# Interface edits in an antibody Fv directed at MltG

An aspartate at the end of a helix, cupped by arginine and hydroxyl side chains from the antibody, marks this site on the endolytic transglycosylase MltG of a Spirochaetales bacterium. All structures and outcomes here are computed predictions, untested by experiment.

Target sequence: MELTLSDVVIIASMIQRETNNPEQMPLIAQVIYNRLKDGMPLGIDATTRYGLKAWDRPLTTEDFNADYPYDTRRRRGLPPSGIGAPTLEALTAAFNPVYHDYFYYLHDKSGALHMGRTYDEHKENIANFLN

Starting Fv: VH: QVQLVQSGAEVKKPGSSVKVSCKASGGSFKEYVFSWVRQAPGQGLEWMGRISHFTGRTNYAQKFQGRVTITADESTSTAYMELSSLRSEDTAVYYCASFSVRRRYYSSLNEIWGQGTMVTVSS VL: DIQMTQSPSSLSASVGDRVTITCRASQGVDFPLAWYQQKPGKAPKLLIYDATRLQTGVPSRFSGSGSGTDFTFTISSLQPEDIATYYCQQYEHETYTFGGGTKVEIK

Structure prediction before any mutation:
Amino acid sequence: MELTLSDVVIIASMIQRETNNPEQMPLIAQVIYNRLKDGMPLGIDATTRYGLKAWDRPLTTEDFNADYPYDTRRRRGLPPSGIGAPTLEALTAAFNPVYHDYFYYLHDKSGALHMGRTYDEHKENIANFLN
Amino acid sequence: QVQLVQSGAEVKKPGSSVKVSCKASGGSFKEYVFSWVRQAPGQGLEWMGRISHFTGRTNYAQKFQGRVTITADESTSTAYMELSSLRSEDTAVYYCASFSVRRRYYSSLNEIWGQGTMVTVSS
Amino acid sequence: DIQMTQSPSSLSASVGDRVTITCRASQGVDFPLAWYQQKPGKAPKLLIYDATRLQTGVPSRFSGSGSGTDFTFTISSLQPEDIATYYCQQYEHETYTFGGGTKVEIK
Repeated sequence: MELTLSDVVIIASMIQRETNNPEQMPLIAQVIYNRLKDGMPLGIDATTRYGLKAWDRPLTTEDFNADYPYDTRRRRGLPPSGIGAPTLEALTAAFNPVYHDYFYYLHDKSGALHMGRTYDEHKENIANFLN
Repeated sequence: QVQLVQSGAEVKKPGSSVKVSCKASGGSFKEYVFSWVRQAPGQGLEWMGRISHFTGRTNYAQKFQGRVTITADESTSTAYMELSSLRSEDTAVYYCASFSVRRRYYSSLNEIWGQGTMVTVSS
Repeated sequence: DIQMTQSPSSLSASVGDRVTITCRASQGVDFPLAWYQQKPGKAPKLLIYDATRLQTGVPSRFSGSGSGTDFTFTISSLQPEDIATYYCQQYEHETYTFGGGTKVEIK
């Protein structure tokens, strides 16, 4: 997989919207790379919010049904552009991900990151940490 | 656009194994995820599993877990599906199918299909 | 694995008729759902992906709708060349599944 410099900046902008915690950024960067390489949708709500300009409301079924170029839950691959200005930490993480084989993640109420290699592991994390 | 060319028909005995190949040509093999799908005579399509070229990650339908092995060879641009412990109900046409994992986006799943490989299991 | 229940298993209709085929998933599937057309002796052909998106080169009389567990495929005006078997496929997460298929015939 060949990525341009602009692709990496797009990835950094997505990392920035997924977490404010610099320690988590290299881990989330690797999840994005793993999904890209595996042909999985990136599943990042922030890209859909950017495309719809819907930063201040919950996304609805109608929002997900709209065919927006930035809907990474539906589309596979990167959005057409960056979705915000990344910090240096997000840029650094996009250039220097931490190797792992996780494909899923969530944040619990404390903001702690929980990752899974499979959808079944992700469902376990949902049950253990979000309910 | 890549083309998928599969190996020829095979006749096998129960209890043996078969390995079907799927060679990608006319494009970059590295950009594709490969699925294997079979169809018994007069029956519907049955998804068997997939392999991602970049990660080597495989996923198998529960029905075939333990009997199917999907692999890929970068140097020859070829994906393989091996099914072991063959039974008469494994008689089917076996297809490979693929989609591109371009870095920006890609349009669809299983956009490109091989011609199919008939595997007959009989005593 | 997510099970896909496709109905009807077969149907007959006249040229010009509206044809509707449904698939129901055993658990929620957001948008990773495709519809394929298969003619005898040939590999399947992708018509619809992500539940509603028309593949390039596919006639506009074909459409898809639905979300969650219930999905619908429609041929707005059946043509003679549409005689085929149609399959839905979910491709949520790591394992994919096809529906049982619908054989469409002309009366």

Numbering is sequential along each chain. Binder residues are marked VH or VL, and unmarked residues belong to MltG. Each trial modifies the incumbent, the best design so far.

## VH contacts at Asp38 and Asp7

Trial 1 combines VH S52K and R104I. VH Ser52 hydrogen-bonds to Asp38 and the Lys37 backbone, while VH Arg104 forms a salt bridge with Asp7 and bonds to the Pro80 backbone. The variant is predicted to bind far worse. It has no reliable pose, so a cost from lost polar pairing is only an inference.

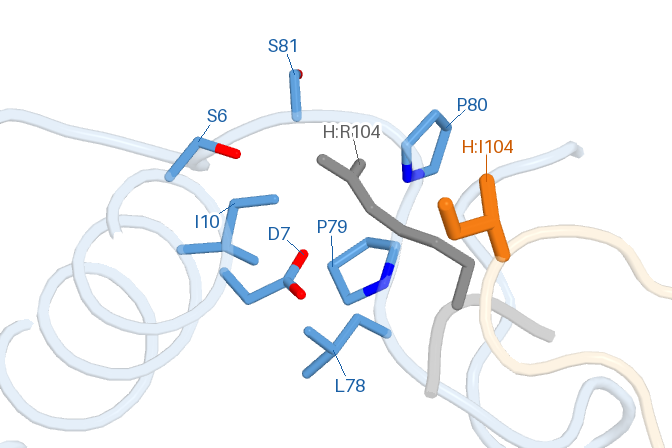
VH R104I is shown near Asp7 and Pro80, with the old side chain gray, the new one orange and target residues blue. Here and below, any dashes link polar atoms that lie close in one sampled model; only those that persist from model to model count as bonds in the text.

Trial 2 makes VH R50F and S52G, replacing an arginine salt-bridged to Asp38 and the serine that hydrogen-bonds to it. With these swaps, the Fv ends up a much weaker predicted binder. Its placement is uncertain, but neither replacement offers a side-chain donor to the carboxylate.

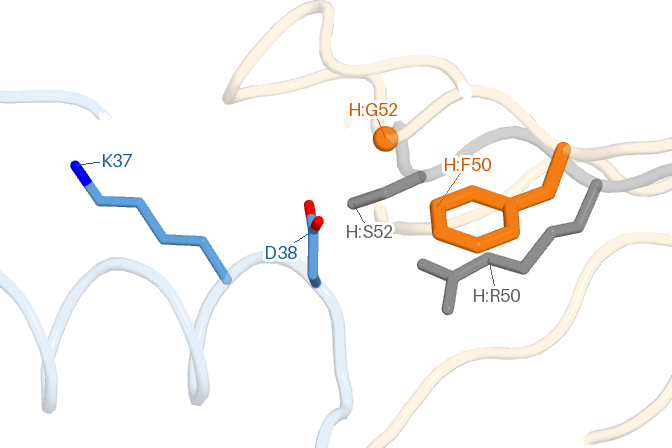
VH S52G and R50F are shown beside Lys37 and Asp38.

Trial 3 pairs VH R57G with Y106I. VH Arg57 bridges to Asp38, rests against Phe103 and bonds to the Arg117 backbone; VH Tyr106 has no stable contact. Relative to the incumbent, this is a far weaker binder in the model. No dependable pose emerges, though losing the arginine's contacts is a plausible cause.

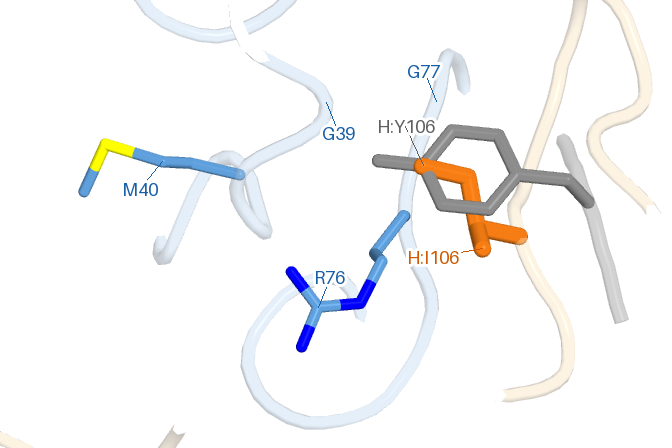
VH Y106I is shown near Met40, Arg76 and Gly77.

## CDR-H3 and neighbouring loops

Trial 4 introduces VH L109Y and E111Y, at positions without persistent target contacts. Predicted binding afterwards is better than the incumbent's, and both edits are carried forward. Neither tyrosine engages MltG, although VH Arg103 now touches Met1 and VL Gln27 hydrogen-bonds to Lys123. Direct contacts do not explain the gain; an effect on loop shape is possible.

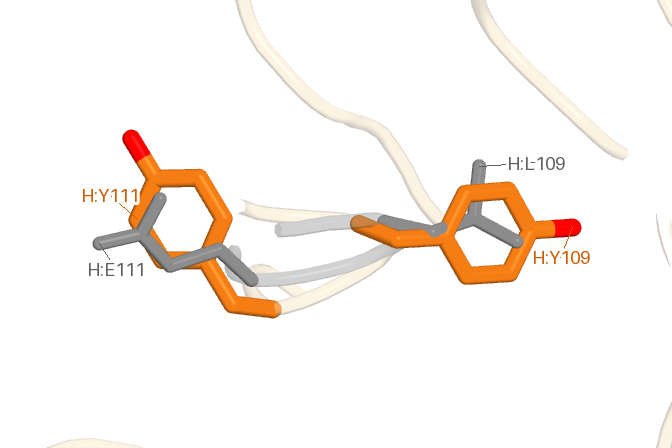
VH E111Y and L109Y are shown, with no target residue close enough to draw.

Trial 5 makes VH R103I and Y105Q. VH Arg103 lies against Met1, Glu2 and Leu3 and bonds to the Glu2 backbone. VH Tyr105 contacts Pro69 and hydrogen-bonds to Arg75, and both residues pair backbones with Leu78. The computed result is a gain in binding, and the variant becomes the incumbent. VH Ile103 retains Met1, Leu3 and the Leu78 bond, while VH Gln105 bonds to the Pro69 backbone and leans on Arg75. VL Asp30 loses its salt bridge to Arg73. Isoleucine may suit its nonpolar neighbours, but the edits' contributions cannot be separated.

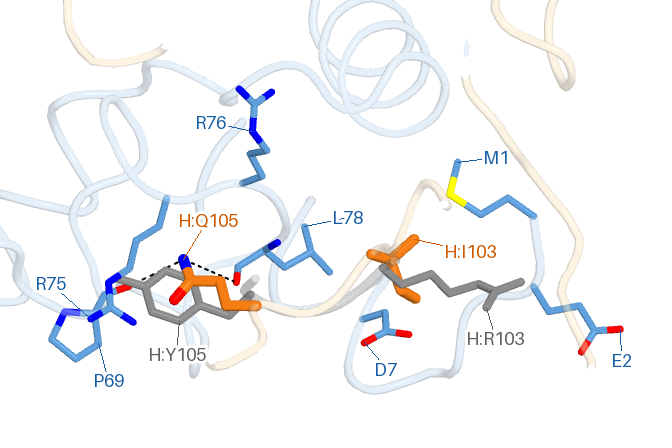
VH Y105Q and R103I are shown among Met1, Glu2, Pro69, Arg75 and Leu78.

Trial 6 combines VH F54K and V101F with VL E94T. VH Phe54 contacts Met1 and Lys37, and VH Val101 contacts Gly39. VL Glu94 touches Thr118 and hydrogen-bonds to Tyr104 and the Tyr119 backbone. Given these edits, the variant is expected to fall far short of the incumbent. VH Phe101 still meets Gly39, but VH Lys54 and VL Thr94 disengage, suggesting a cost from lost packing and hydrogen bonds.

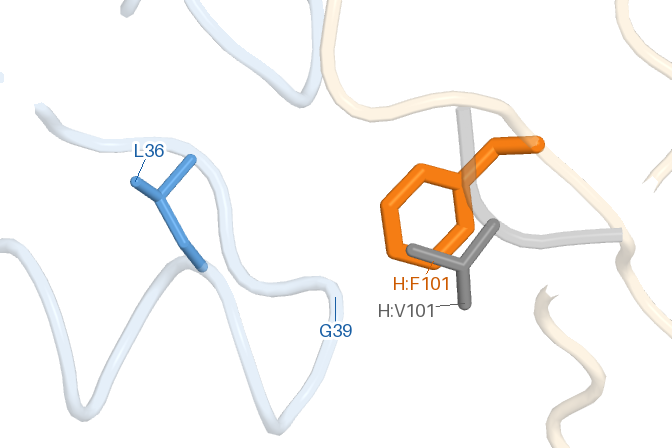
VH V101F is shown near Leu36 and Gly39, with the old binder laid onto the new pose.

## CDR-H2 and the target's arginine-rich loop

Trial 7 joins VH S52N to VL P32S and R53S. VH Ser52 bonds to Asp38, VL Pro32 grazes Arg76, and VL Arg53 sits near the like-charged Arg75. The variant is predicted to bind better, and all three edits are kept. VH Asn52 bonds to Asp38 and the Lys37 backbone, VL Ser32 bonds to Arg76, and VL Ser53 makes no lasting contact. Elsewhere, VH Glu31 gains a bond to the Met1 backbone, while VH Phe54 leaves Met1 and VH Thr55 loses its Asp38 bond. New hydrogen bonds and reduced repulsion may both contribute.

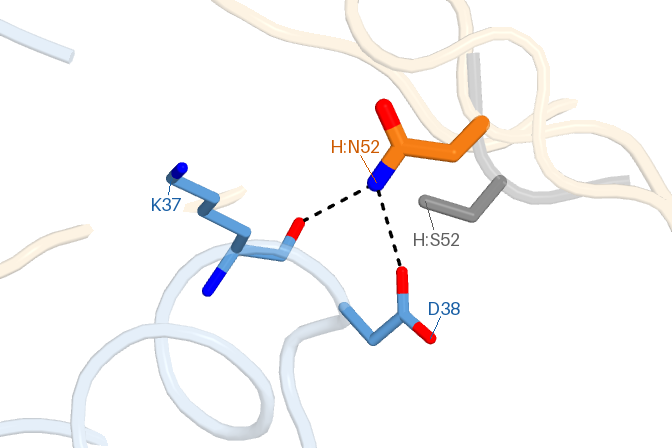
VH S52N is shown beside Lys37 and Asp38.

Trial 8 makes VH E31N and VL F31Y, replacing the glutamate bonded to Met1 and a phenylalanine lying against Arg74. With these swaps, predicted binding ends up about the same, and the incumbent stays. VL Tyr31 keeps the Arg74 contact and bonds to the Phe64 backbone, whereas VH Asn31 releases Met1. The effects may cancel, or both may be small.

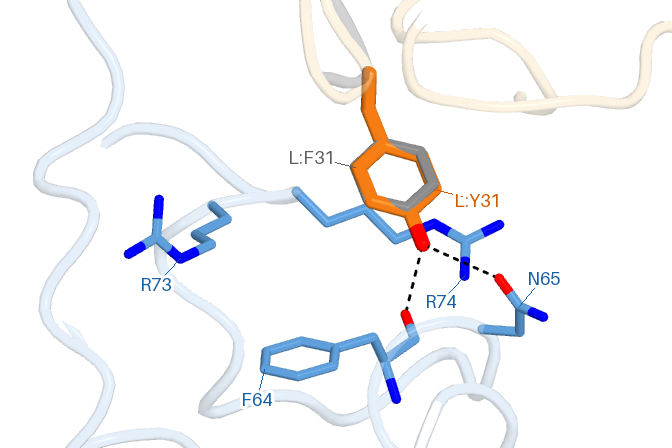
VL F31Y is shown near Phe64, Asn65, Arg73 and Arg74.

## VH loops at the aspartates and Arg76

Trial 9 pairs VH V33L with R104Q. VH Val33 only brushes Asp38, and VH Arg104 is salt-bridged to Asp7. Relative to the incumbent, the variant is a much weaker predicted binder. VH Leu33 now presses against Asp38, and VH Gln104 hydrogen-bonds to Asp7. A neutral amide may be a poor substitute for the charge, although leucine could also crowd Asp38.

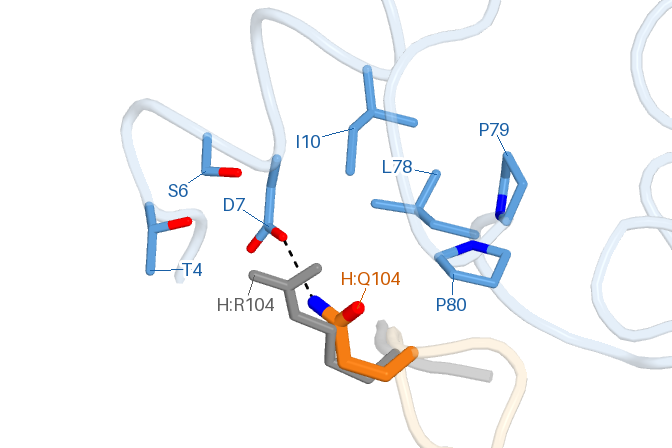
VH R104Q is shown near Asp7, Ile10 and Pro80.

Trial 10 makes VH R50F and Y106L. VH Arg50 pairs with Asp38, while VH Tyr106 now lies along Arg76 and Gly77, bonding backbone to backbone with Arg76. Modelled binding afterwards is worse than the incumbent's. VH Phe50 merely skims Asp38, as VH Leu106 does Arg75. Either the missing salt bridge or the loosened loop contact could be responsible.

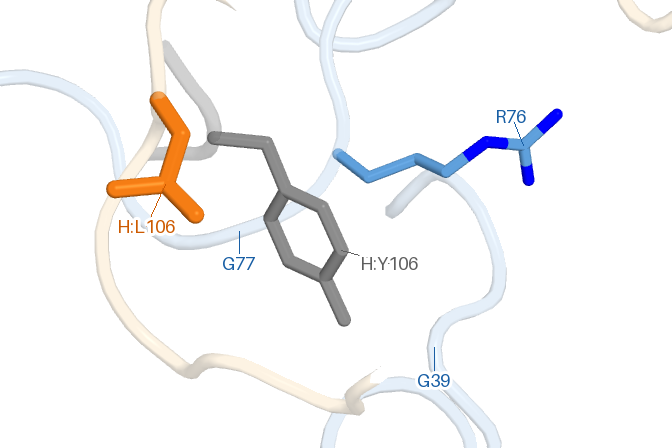
VH Y106L is shown near Gly39, Arg76 and Gly77.

Trial 11 combines VH T55Y, Q105W and Y106L. VH Thr55 touches Lys37, VH Gln105 hydrogen-bonds to Pro69, Arg75 and Leu78, and VH Tyr106 holds Arg76 and Gly77. The computed result is a loss of binding. VH Tyr55 adds contacts with Asn34 and Phe103, but VH Trp105 keeps only packing against Pro69 and Arg75, and VH Leu106 detaches. The lost CDR-H3 bonds probably outweigh the added surface.

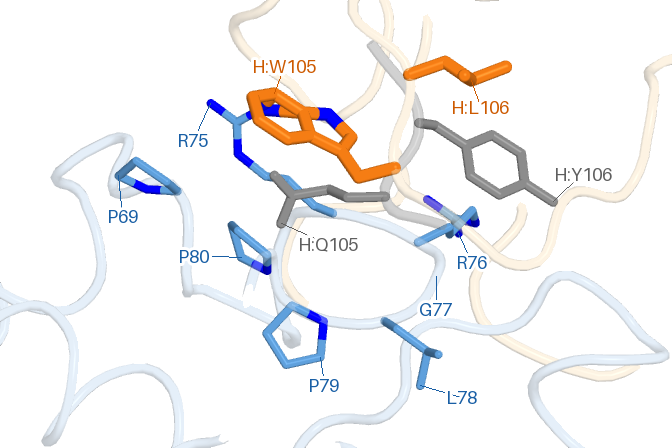
VH Q105W and Y106L are shown near Pro69, Arg75, Arg76 and Leu78.

## The CDR-H2 and VL surfaces

Trial 12 makes VH R50T and VL E92Q. The arginine pairs with Asp38, and the glutamate lightly touches Met40 and Pro41. Given these edits, binding is expected to fall far below the incumbent's. VH Thr50 loses contact and VL Gln92 remains peripheral. The missing salt bridge is the likelier cause, despite a new bond from VL His93 to Asp38.

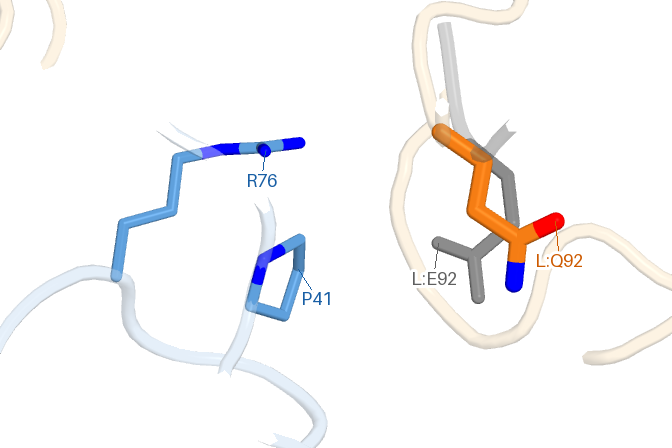
VL E92Q is shown near Pro41 and Arg76.

Trial 13 pairs VH Y106D with VL H93V. The tyrosine contacts Arg76 and Gly77, while the histidine bonds to Tyr104 and rests against it and Tyr119. The variant is predicted to bind worse. VH Asp106 finds no stable partner despite the nearby arginines, and VL Val93 retains only Tyr119. The original rings may supply a fit that these smaller side chains lack.

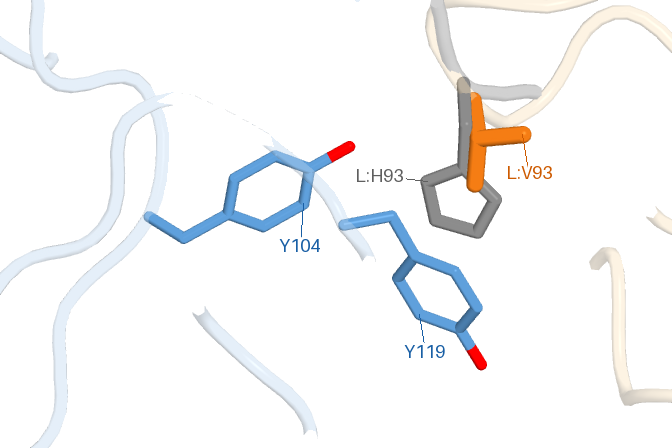
VL H93V is shown beside Tyr104 and Tyr119.

Trial 14 introduces VH N52W and V101T. VH Asn52 bonds to Asp38 and the Lys37 backbone, and VH Val101 touches Lys37. With these swaps, the Fv ends up a far weaker predicted binder. VH Trp52 leans on Lys37 without hydrogen bonding, and VH Thr101 scarcely reaches Leu36 and Gly39. Tryptophan may be too bulky for this polar niche, though its effect is not isolated.

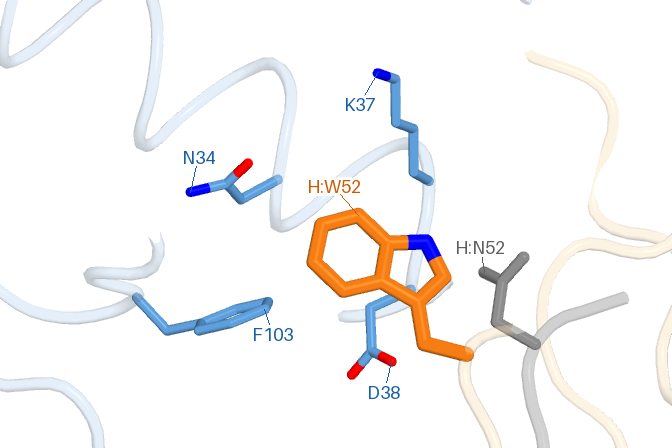
VH N52W is shown among Asn34, Lys37, Asp38 and Phe103.

Trial 15 makes VH T55D and VL F31T, at residues that contact Lys37 and Arg74, respectively. Relative to the incumbent, this is a much weaker binder in the model, with no trustworthy pose. Repulsion from Asp38 and loss of aromatic packing against Arg74 are possible explanations.

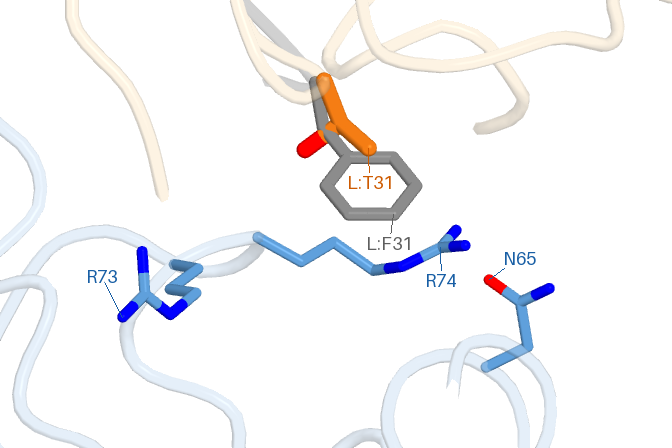
VL F31T is shown near Asn65, Arg73 and Arg74, with the variant laid onto the incumbent's pose.

## The whole interface

The best design arises in trial 7 and carries VH S52N, R103I, Y105Q, L109Y and E111Y with VL P32S and R53S. It is predicted to bind far better than the starting Fv, and its interface is modelled with moderate confidence.

Final Fv: VH: QVQLVQSGAEVKKPGSSVKVSCKASGGSFKEYVFSWVRQAPGQGLEWMGRINHFTGRTNYAQKFQGRVTITADESTSTAYMELSSLRSEDTAVYYCASFSVRIRQYSSYNYIWGQGTMVTVSS VL: DIQMTQSPSSLSASVGDRVTITCRASQGVDFSLAWYQQKPGKAPKLLIYDATSLQTGVPSRFSGSGSGTDFTFTISSLQPEDIATYYCQQYEHETYTFGGGTKVEIK

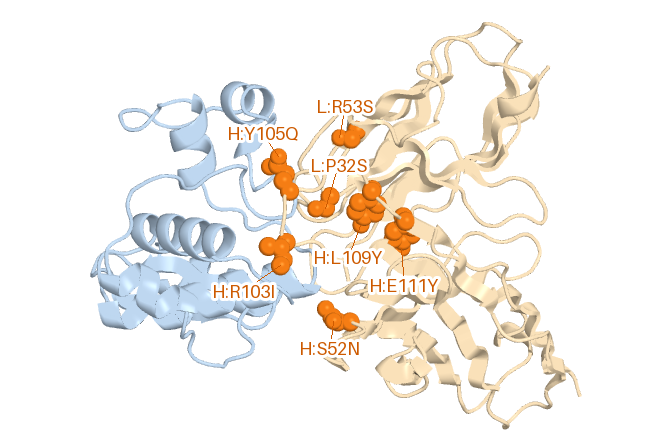
The final complex is shown with MltG pale blue, the Fv pale orange and side chains that differ from the start as orange spheres.

Because every trial bundles edits, preferences at single positions remain inferences. The predictions favor arginines facing the target's aspartates: VH Arg50 and VH Arg57 at Asp38, supported by a compact donor such as VH Asn52, and VH Arg104 at Asp7. In CDR-H3 they favor nonpolar VH Ile103 beside Met1 and Leu3, hydrogen-bonding VH Gln105 at Pro69 and Arg75, and aromatic VH Tyr106 along Arg76. Tyrosines at VH 109 and 111 may help indirectly.

Across the rest of the site, they favor an aromatic ring at VL 31 against Arg74, small polar residues at VL 32 and 53, and VL His93 and VL Glu94 at Tyr104 and Tyr119. They disfavor removing the arginines at VH 50, 57 and 104, placing bulk or negative charge beside Asp38, bringing positive charge near Arg75, and trading CDR-H3 hydrogen bonds for packing alone.